Client: Which surface of this bacterial toxin does the 92-residue minibinder cover?

The target is: MEFEFDEKKSDGNKQKHGLNFYEAQILFFDNNALQLKTLTVDEERRYLLIAMLENKHWSLIFTIRELESGEGFTNKIRIISARRSRQKERDLYEKNKTDSTRIG

The starting binder is: MKEKMEKKKKEIEKKVKEVEKEYGITIDLDFFPDDNPNYFGFEAPILQNGNSALVWYDAVKDKLEAFISFQIGQEPQVFSTVDDLLDALLNA

Modelled complex:
């Protein structure tokens, strides 16, 4: 799993929300994370990830990019923003976690 | 295009402040960039009731595409004006 992002935007996100995009990468390893499709821009889907880190819920906007070099590299996750989850997002995360446990 | 985008952000900020004052609410307006240079995103959560909008502005079409009080599988609503977006958020 490979990640990319704008360093200046990562620094700004840390200042504003208390999480930089290096730290935000950890959210993708939450086994209970909820990933939702959002807007498609020029055939490139934006996703919302709702996940936990250190007992806090975080909501992260990202895209998936393919490598265009032809060297056989895998898809990259491009992190756009990350912030503390809103109550309705936390509710969705917890509902999905409970439903997955029942089903699974 | 940059000037159009900055003007739209200022319009959003102004209209959000007007709504906050009129309704006695707080909207925690938060802009974020998009990778497409013709778009920017923002969030407009109402702190008092938890209703929110997650929005992308399309500067080419001059449209706002919004997820109001996001639900799984929701399709975006399209607004031509900031006023219509904020009305929808207030009535959510």

Consultant: It covers a largely hydrophobic strand surface around target L36, T38, L39 and I61. Basic target residues border it, including K9, K16, R46, R65, R78, R83, R86 and K88. All structures and outcomes here are computed, and none is confirmed by experiment.

Client: Each candidate is compared with the parent, the best design so far. What does P45E do?

Consultant: Computed binding goes up, and this becomes the parent. Proline on the binder's second strand rests against target R86. Glutamate keeps that contact and adds a salt bridge, which probably explains the gain.

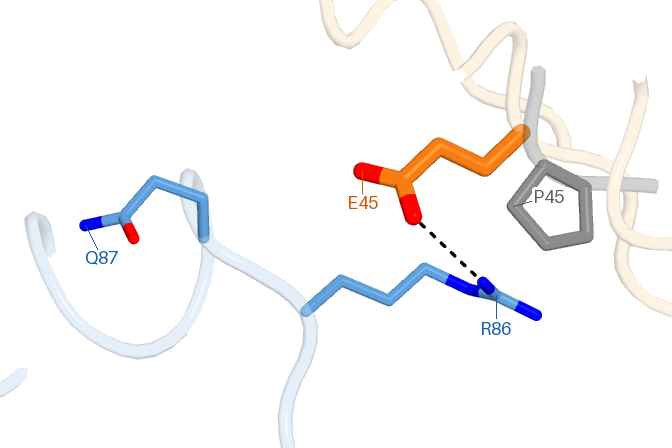
P45E beside target R86 and Q87, with the old side chain gray, the new one orange and target residues blue. These views use one predicted model apiece and draw its polar contacts as dashes; some don't hold up in repeat predictions, and the text doesn't count them.

Client: What about N36S?

Consultant: It ranks lower. The loop asparagine touches target V41 and hydrogen-bonds to target D42. Serine seems too short to hold either, and binder D34 also loses its salt bridge to target R46.

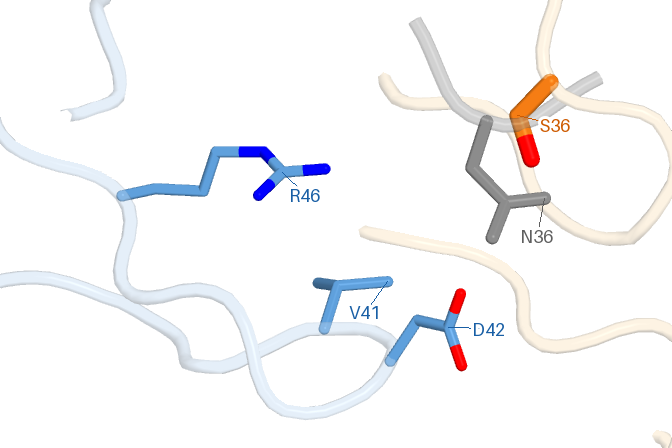
N36S with target V41, D42 and R46.

Client: How does S69N fare?

Consultant: It ranks far higher and joins P45E in the parent. The loop serine only grazes target K88, whereas asparagine settles against it. Binder E45 also gains a hydrogen bond to the backbone of target Q87, so the longer side chain may help seat this whole edge.

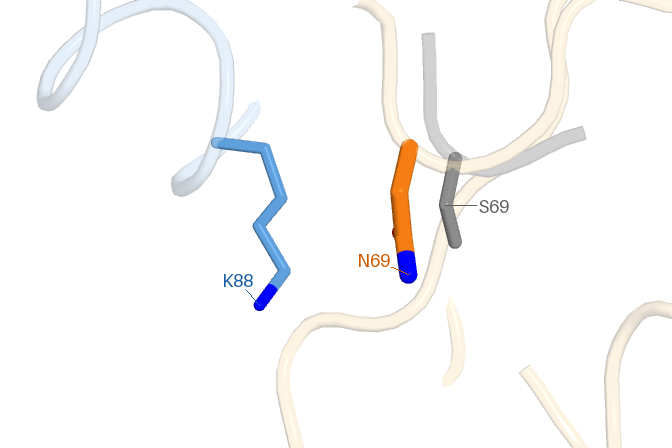
S69N beside target K88.

Client: And D30N, on the first strand?

Consultant: Computed binding goes down sharply. Aspartate forms salt bridges with target K16 and R83 and a hydrogen bond with target H17. Asparagine gives no reliable docking, and its similar size suggests that the missing charge is responsible.

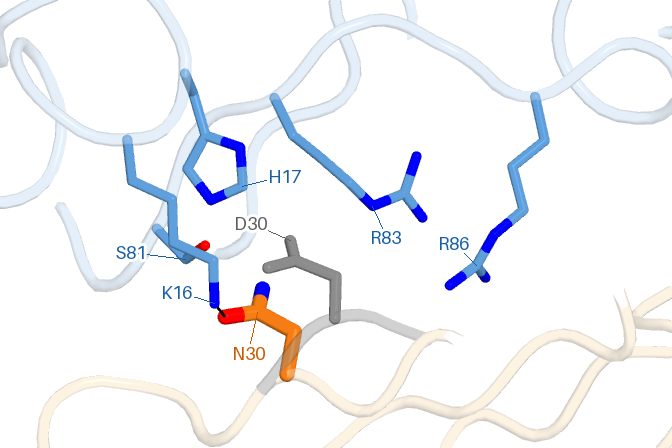
D30N among target K16, H17, S81, R83 and R86.

Client: What happens with W56F?

Consultant: It is predicted to destabilize the complex greatly. Tryptophan on the third strand spans target T38, L39, R46 and I61. The smaller ring reaches only L39 and R46, probably leaving the hydrophobic patch underfilled.

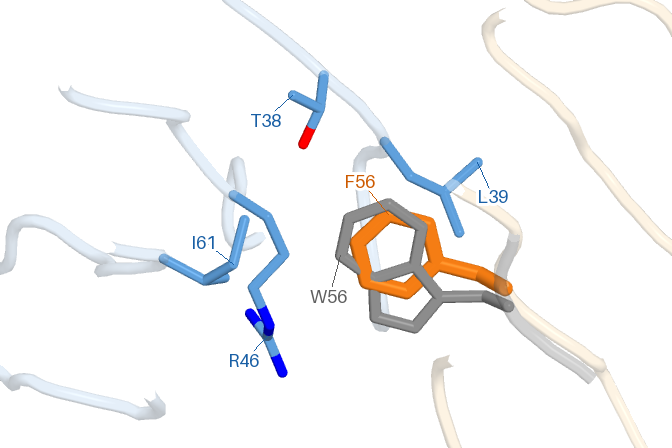
W56F against target T38, L39, R46 and I61.

Client: Does E45D change anything?

Consultant: This candidate ranks lower. Aspartate still touches target R86, but loses the salt bridge to it and the hydrogen bond to target Q87. The charge is unchanged, so glutamate's extra reach appears to matter.

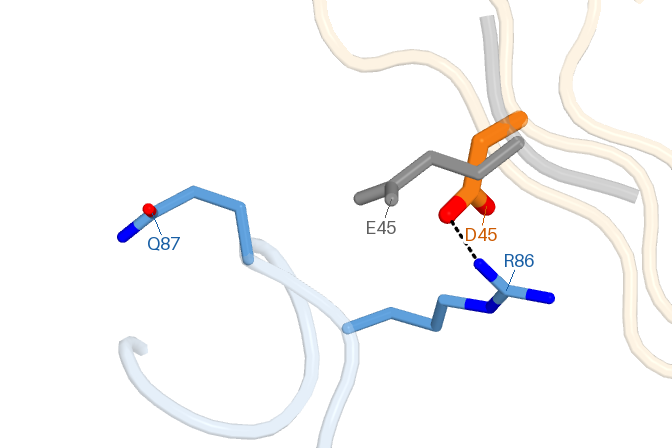
E45D beside target R86 and Q87.

Client: What does N51D do?

Consultant: Computed binding stays about level, so the parent is retained. Asparagine on the third strand hardly meets target K88, while aspartate forms a salt bridge with it. The cost of shedding water may cancel that attraction.

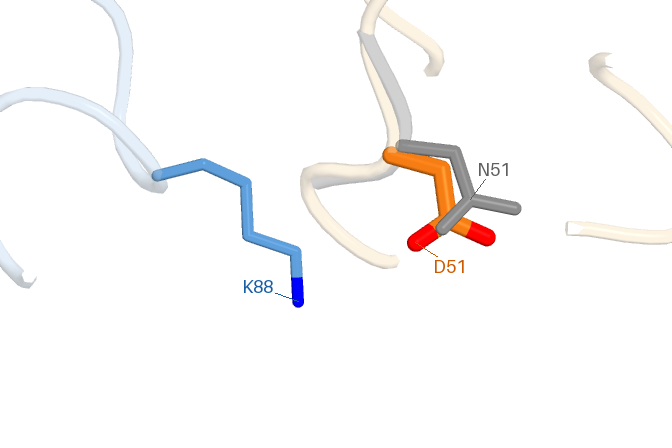
N51D near target K88.

Client: And L54E, on the same strand?

Consultant: It ranks far lower. Leucine lightly brushes target T38 and I61. Glutamate hydrogen-bonds to T38 and touches target L39, but salt bridges to target R65 and R86 disappear elsewhere. A charge is probably costly in such a nonpolar setting.

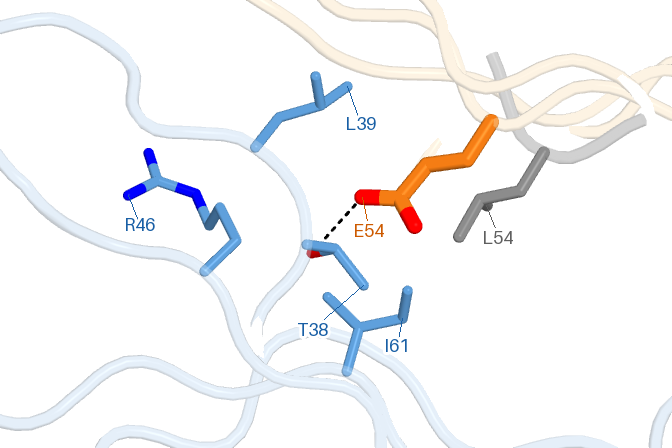
L54E with target T38, L39, R46 and I61.

Client: How about D34Y?

Consultant: Computed binding drops steeply. The loop aspartate pairs with target R46, and with tyrosine the binder has no dependable placement. Lost charge, added bulk or both could be the cause.

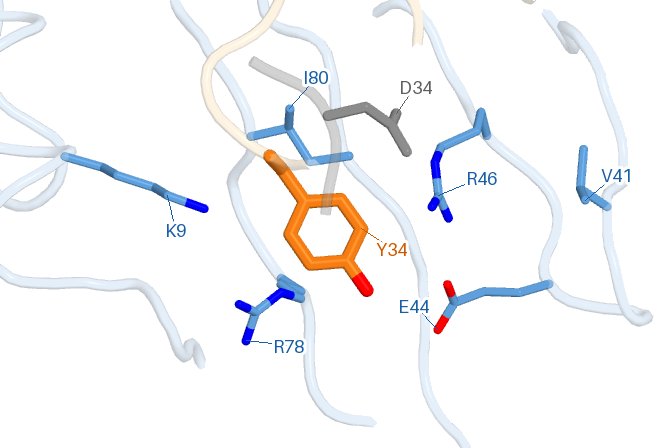
D34Y amid target K9, V41, E44, R46, R78 and I80.

Client: Where does F67Y rank?

Consultant: Far lower than the parent. Phenylalanine on the fourth strand lies against target T38 and L39. There may be no room or partner for an added hydroxyl, though the modelled complex is too uncertain to show this.

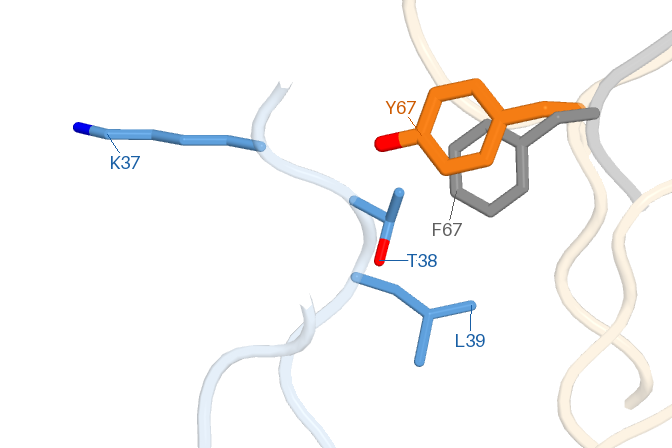
F67Y beside target K37, T38 and L39.

Client: What is the effect of D30E?

Consultant: The substitution is predicted to destabilize the complex strongly. Glutamate touches target K16 and H17 and keeps the H17 hydrogen bond, but aspartate's salt bridges to target K16 and R83 are gone. Together with D30N, this suggests that the site needs both the charge and the shorter length.

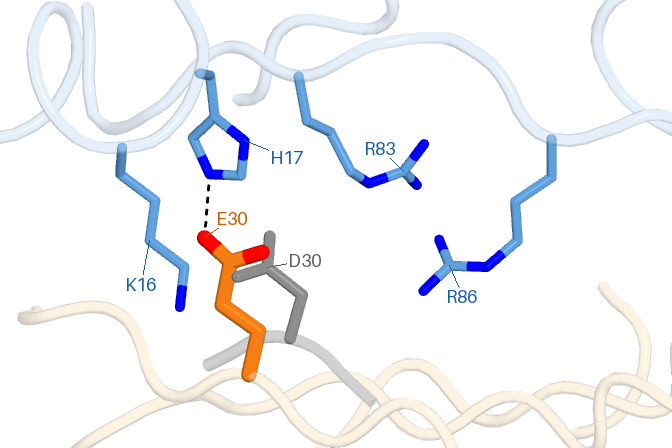
D30E with target K16, H17, R83 and R86.

Client: What about D35V?

Consultant: Computed binding goes down a long way. The loop aspartate forms salt bridges with target K9, R65 and R78 and nestles against target R78 and I80. Valine cannot pair with those charges, and no trustworthy arrangement emerges.

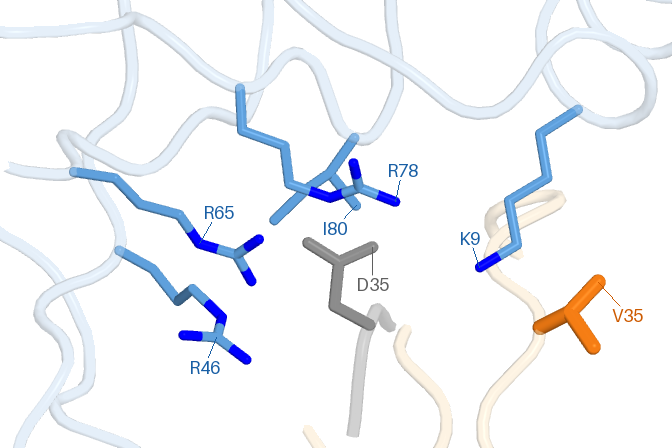
D35V laid onto the parent's pose, with target K9, R46, R65, R78 and I80.

Client: And D35Q at that position?

Consultant: It ranks lower. Glutamine replaces aspartate's likely repulsion from target E44 with a hydrogen bond, but gives up the salt bridges. Staying polar may soften the loss compared with valine, yet this basic cluster seems to prefer an acid.

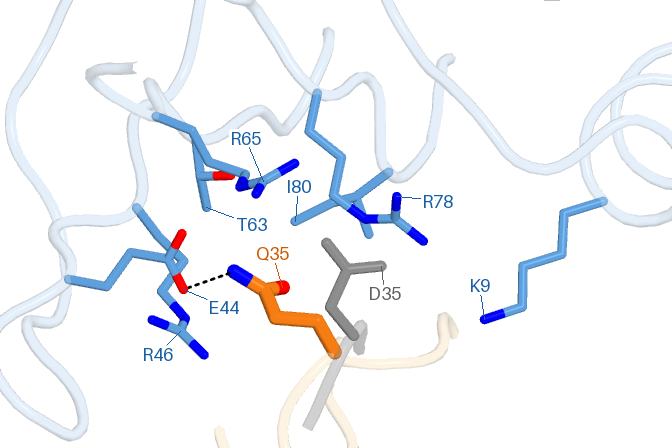
D35Q among target residues including K9, E44, R65 and R78.

Client: How does E43K do?

Consultant: It ranks much lower. Glutamate on the second strand pairs with target R83 and R86, although target E89 is close. Lysine presumably repels those arginines, and the binder's position becomes uncertain.

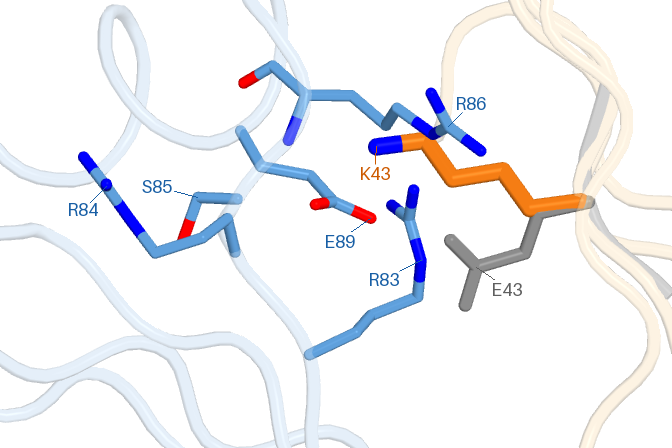
E43K laid onto the parent's pose, near target R83, R86 and E89.

Client: What comes of G50D?

Consultant: The ranking is essentially unchanged, and the substitution is not kept. Glycine on the third strand scarcely reaches target K88, while aspartate leans on target Q87. That contact apparently adds little.

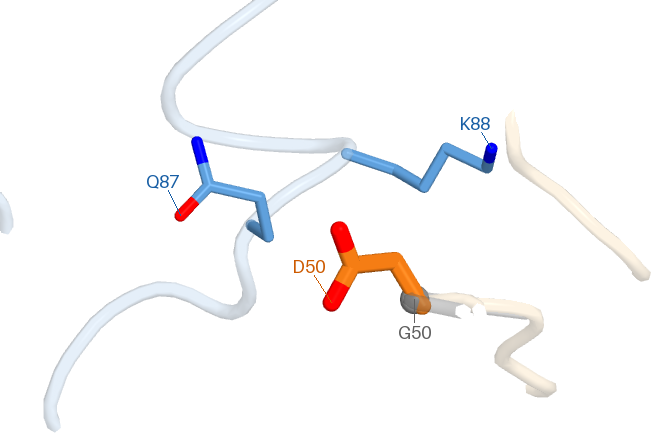
G50D beside target Q87 and K88.

Client: And F32S?

Consultant: Computed binding falls heavily. Phenylalanine on the first strand covers target I61 and S81. Serine yields no convincing complex, probably because it cannot replace the ring's nonpolar surface.

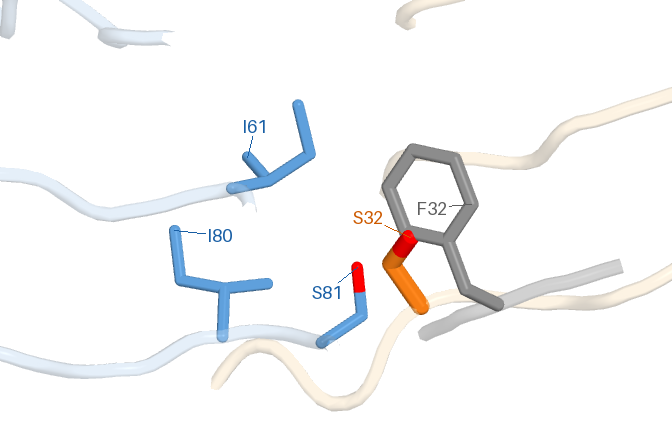
F32S with target I61, I80 and S81.

Client: What does N69E do?

Consultant: It is predicted to destabilize the complex. Glutamate keeps asparagine's contact with target K88 and adds a salt bridge, but binder E45 loses its hydrogen bond to target Q87. That bond appears with asparagine here and with neither serine nor glutamate, so local fit may outweigh charge pairing.

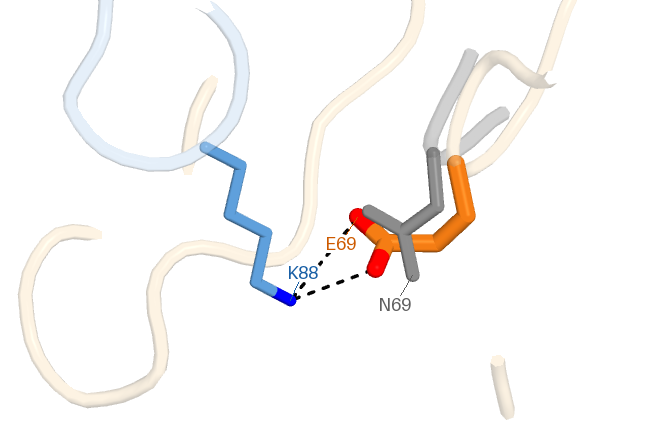
N69E beside target K88.

Client: How about E45L?

Consultant: This candidate ranks far lower, with no reliably placed binder. Leucine can supply neither glutamate's salt bridge to target R86 nor its hydrogen bond to target Q87, which plausibly contributes to the loss.

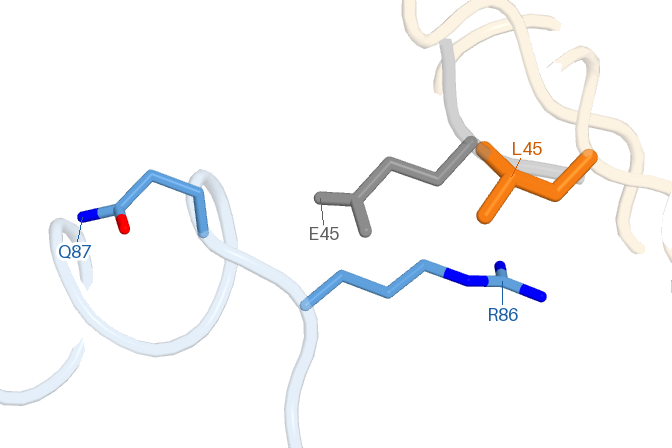
E45L near target R86 and Q87.

Client: What happens with E43S?

Consultant: Computed binding goes up, making this the parent. Serine gives up glutamate's salt bridges but still touches target R83, and it hydrogen-bonds to target R86 through both backbone and side chain. Binder D28 and S52 gain contacts with R86 too. A small neutral residue may let that arginine settle closer and ease repulsion from target E89, without bringing in lysine's positive charge.

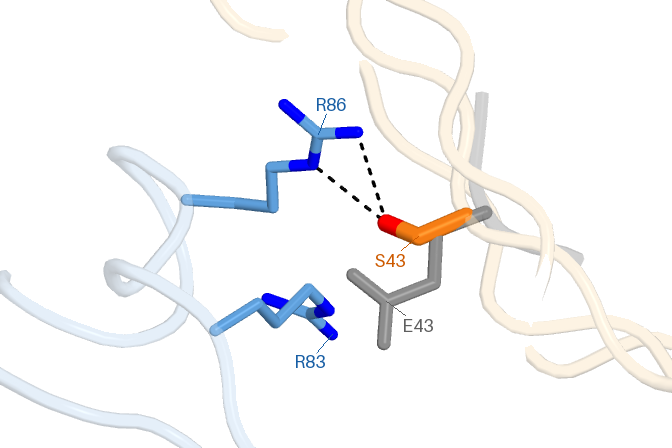
E43S beside target R83 and R86.

Client: Which design is best overall?

Consultant: The one carrying E43S/P45E/S69N, which ranks far higher than the start and has a confidently predicted interface.

Its sequence is: MKEKMEKKKKEIEKKVKEVEKEYGITIDLDFFPDDNPNYFGFSAEILQNGNSALVWYDAVKDKLEAFINFQIGQEPQVFSTVDDLLDALLNA

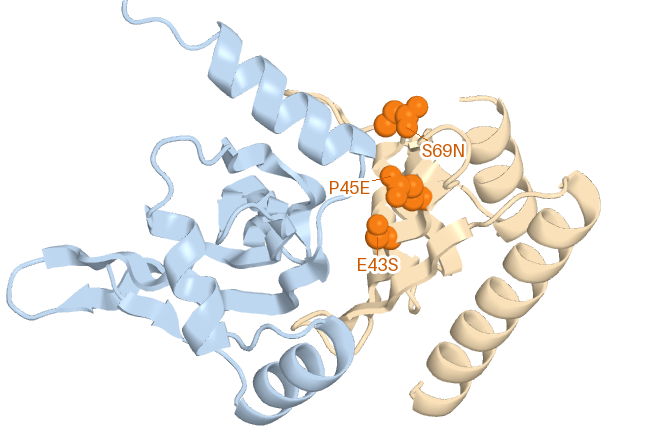
The final complex, with the target pale blue, the binder pale orange and the side chains of E43S/P45E/S69N as orange spheres.

Client: So what does this target want from a binder?

Consultant: The predictions favor a nonpolar center, with binder F32, L54, W56 and F67 over the patch around target T38, L39 and I61. Beside it, they favor aspartates at binder positions 30, 34 and 35 facing the target's lysines and arginines, and asparagine at 36 reaching target D42. Along target R83 to K88, they prefer a small polar serine at binder position 43, glutamate's reach at 45 and a neutral asparagine at 69.

They disfavor shrinking the central rings, adding a hydroxyl or charge to that center, neutralizing those aspartates, changing the acid's length at 30 or 45, and placing lysine at 43. An extra salt bridge to target K88 brings no predicted gain, so charge appears to help only where the side chain also fits.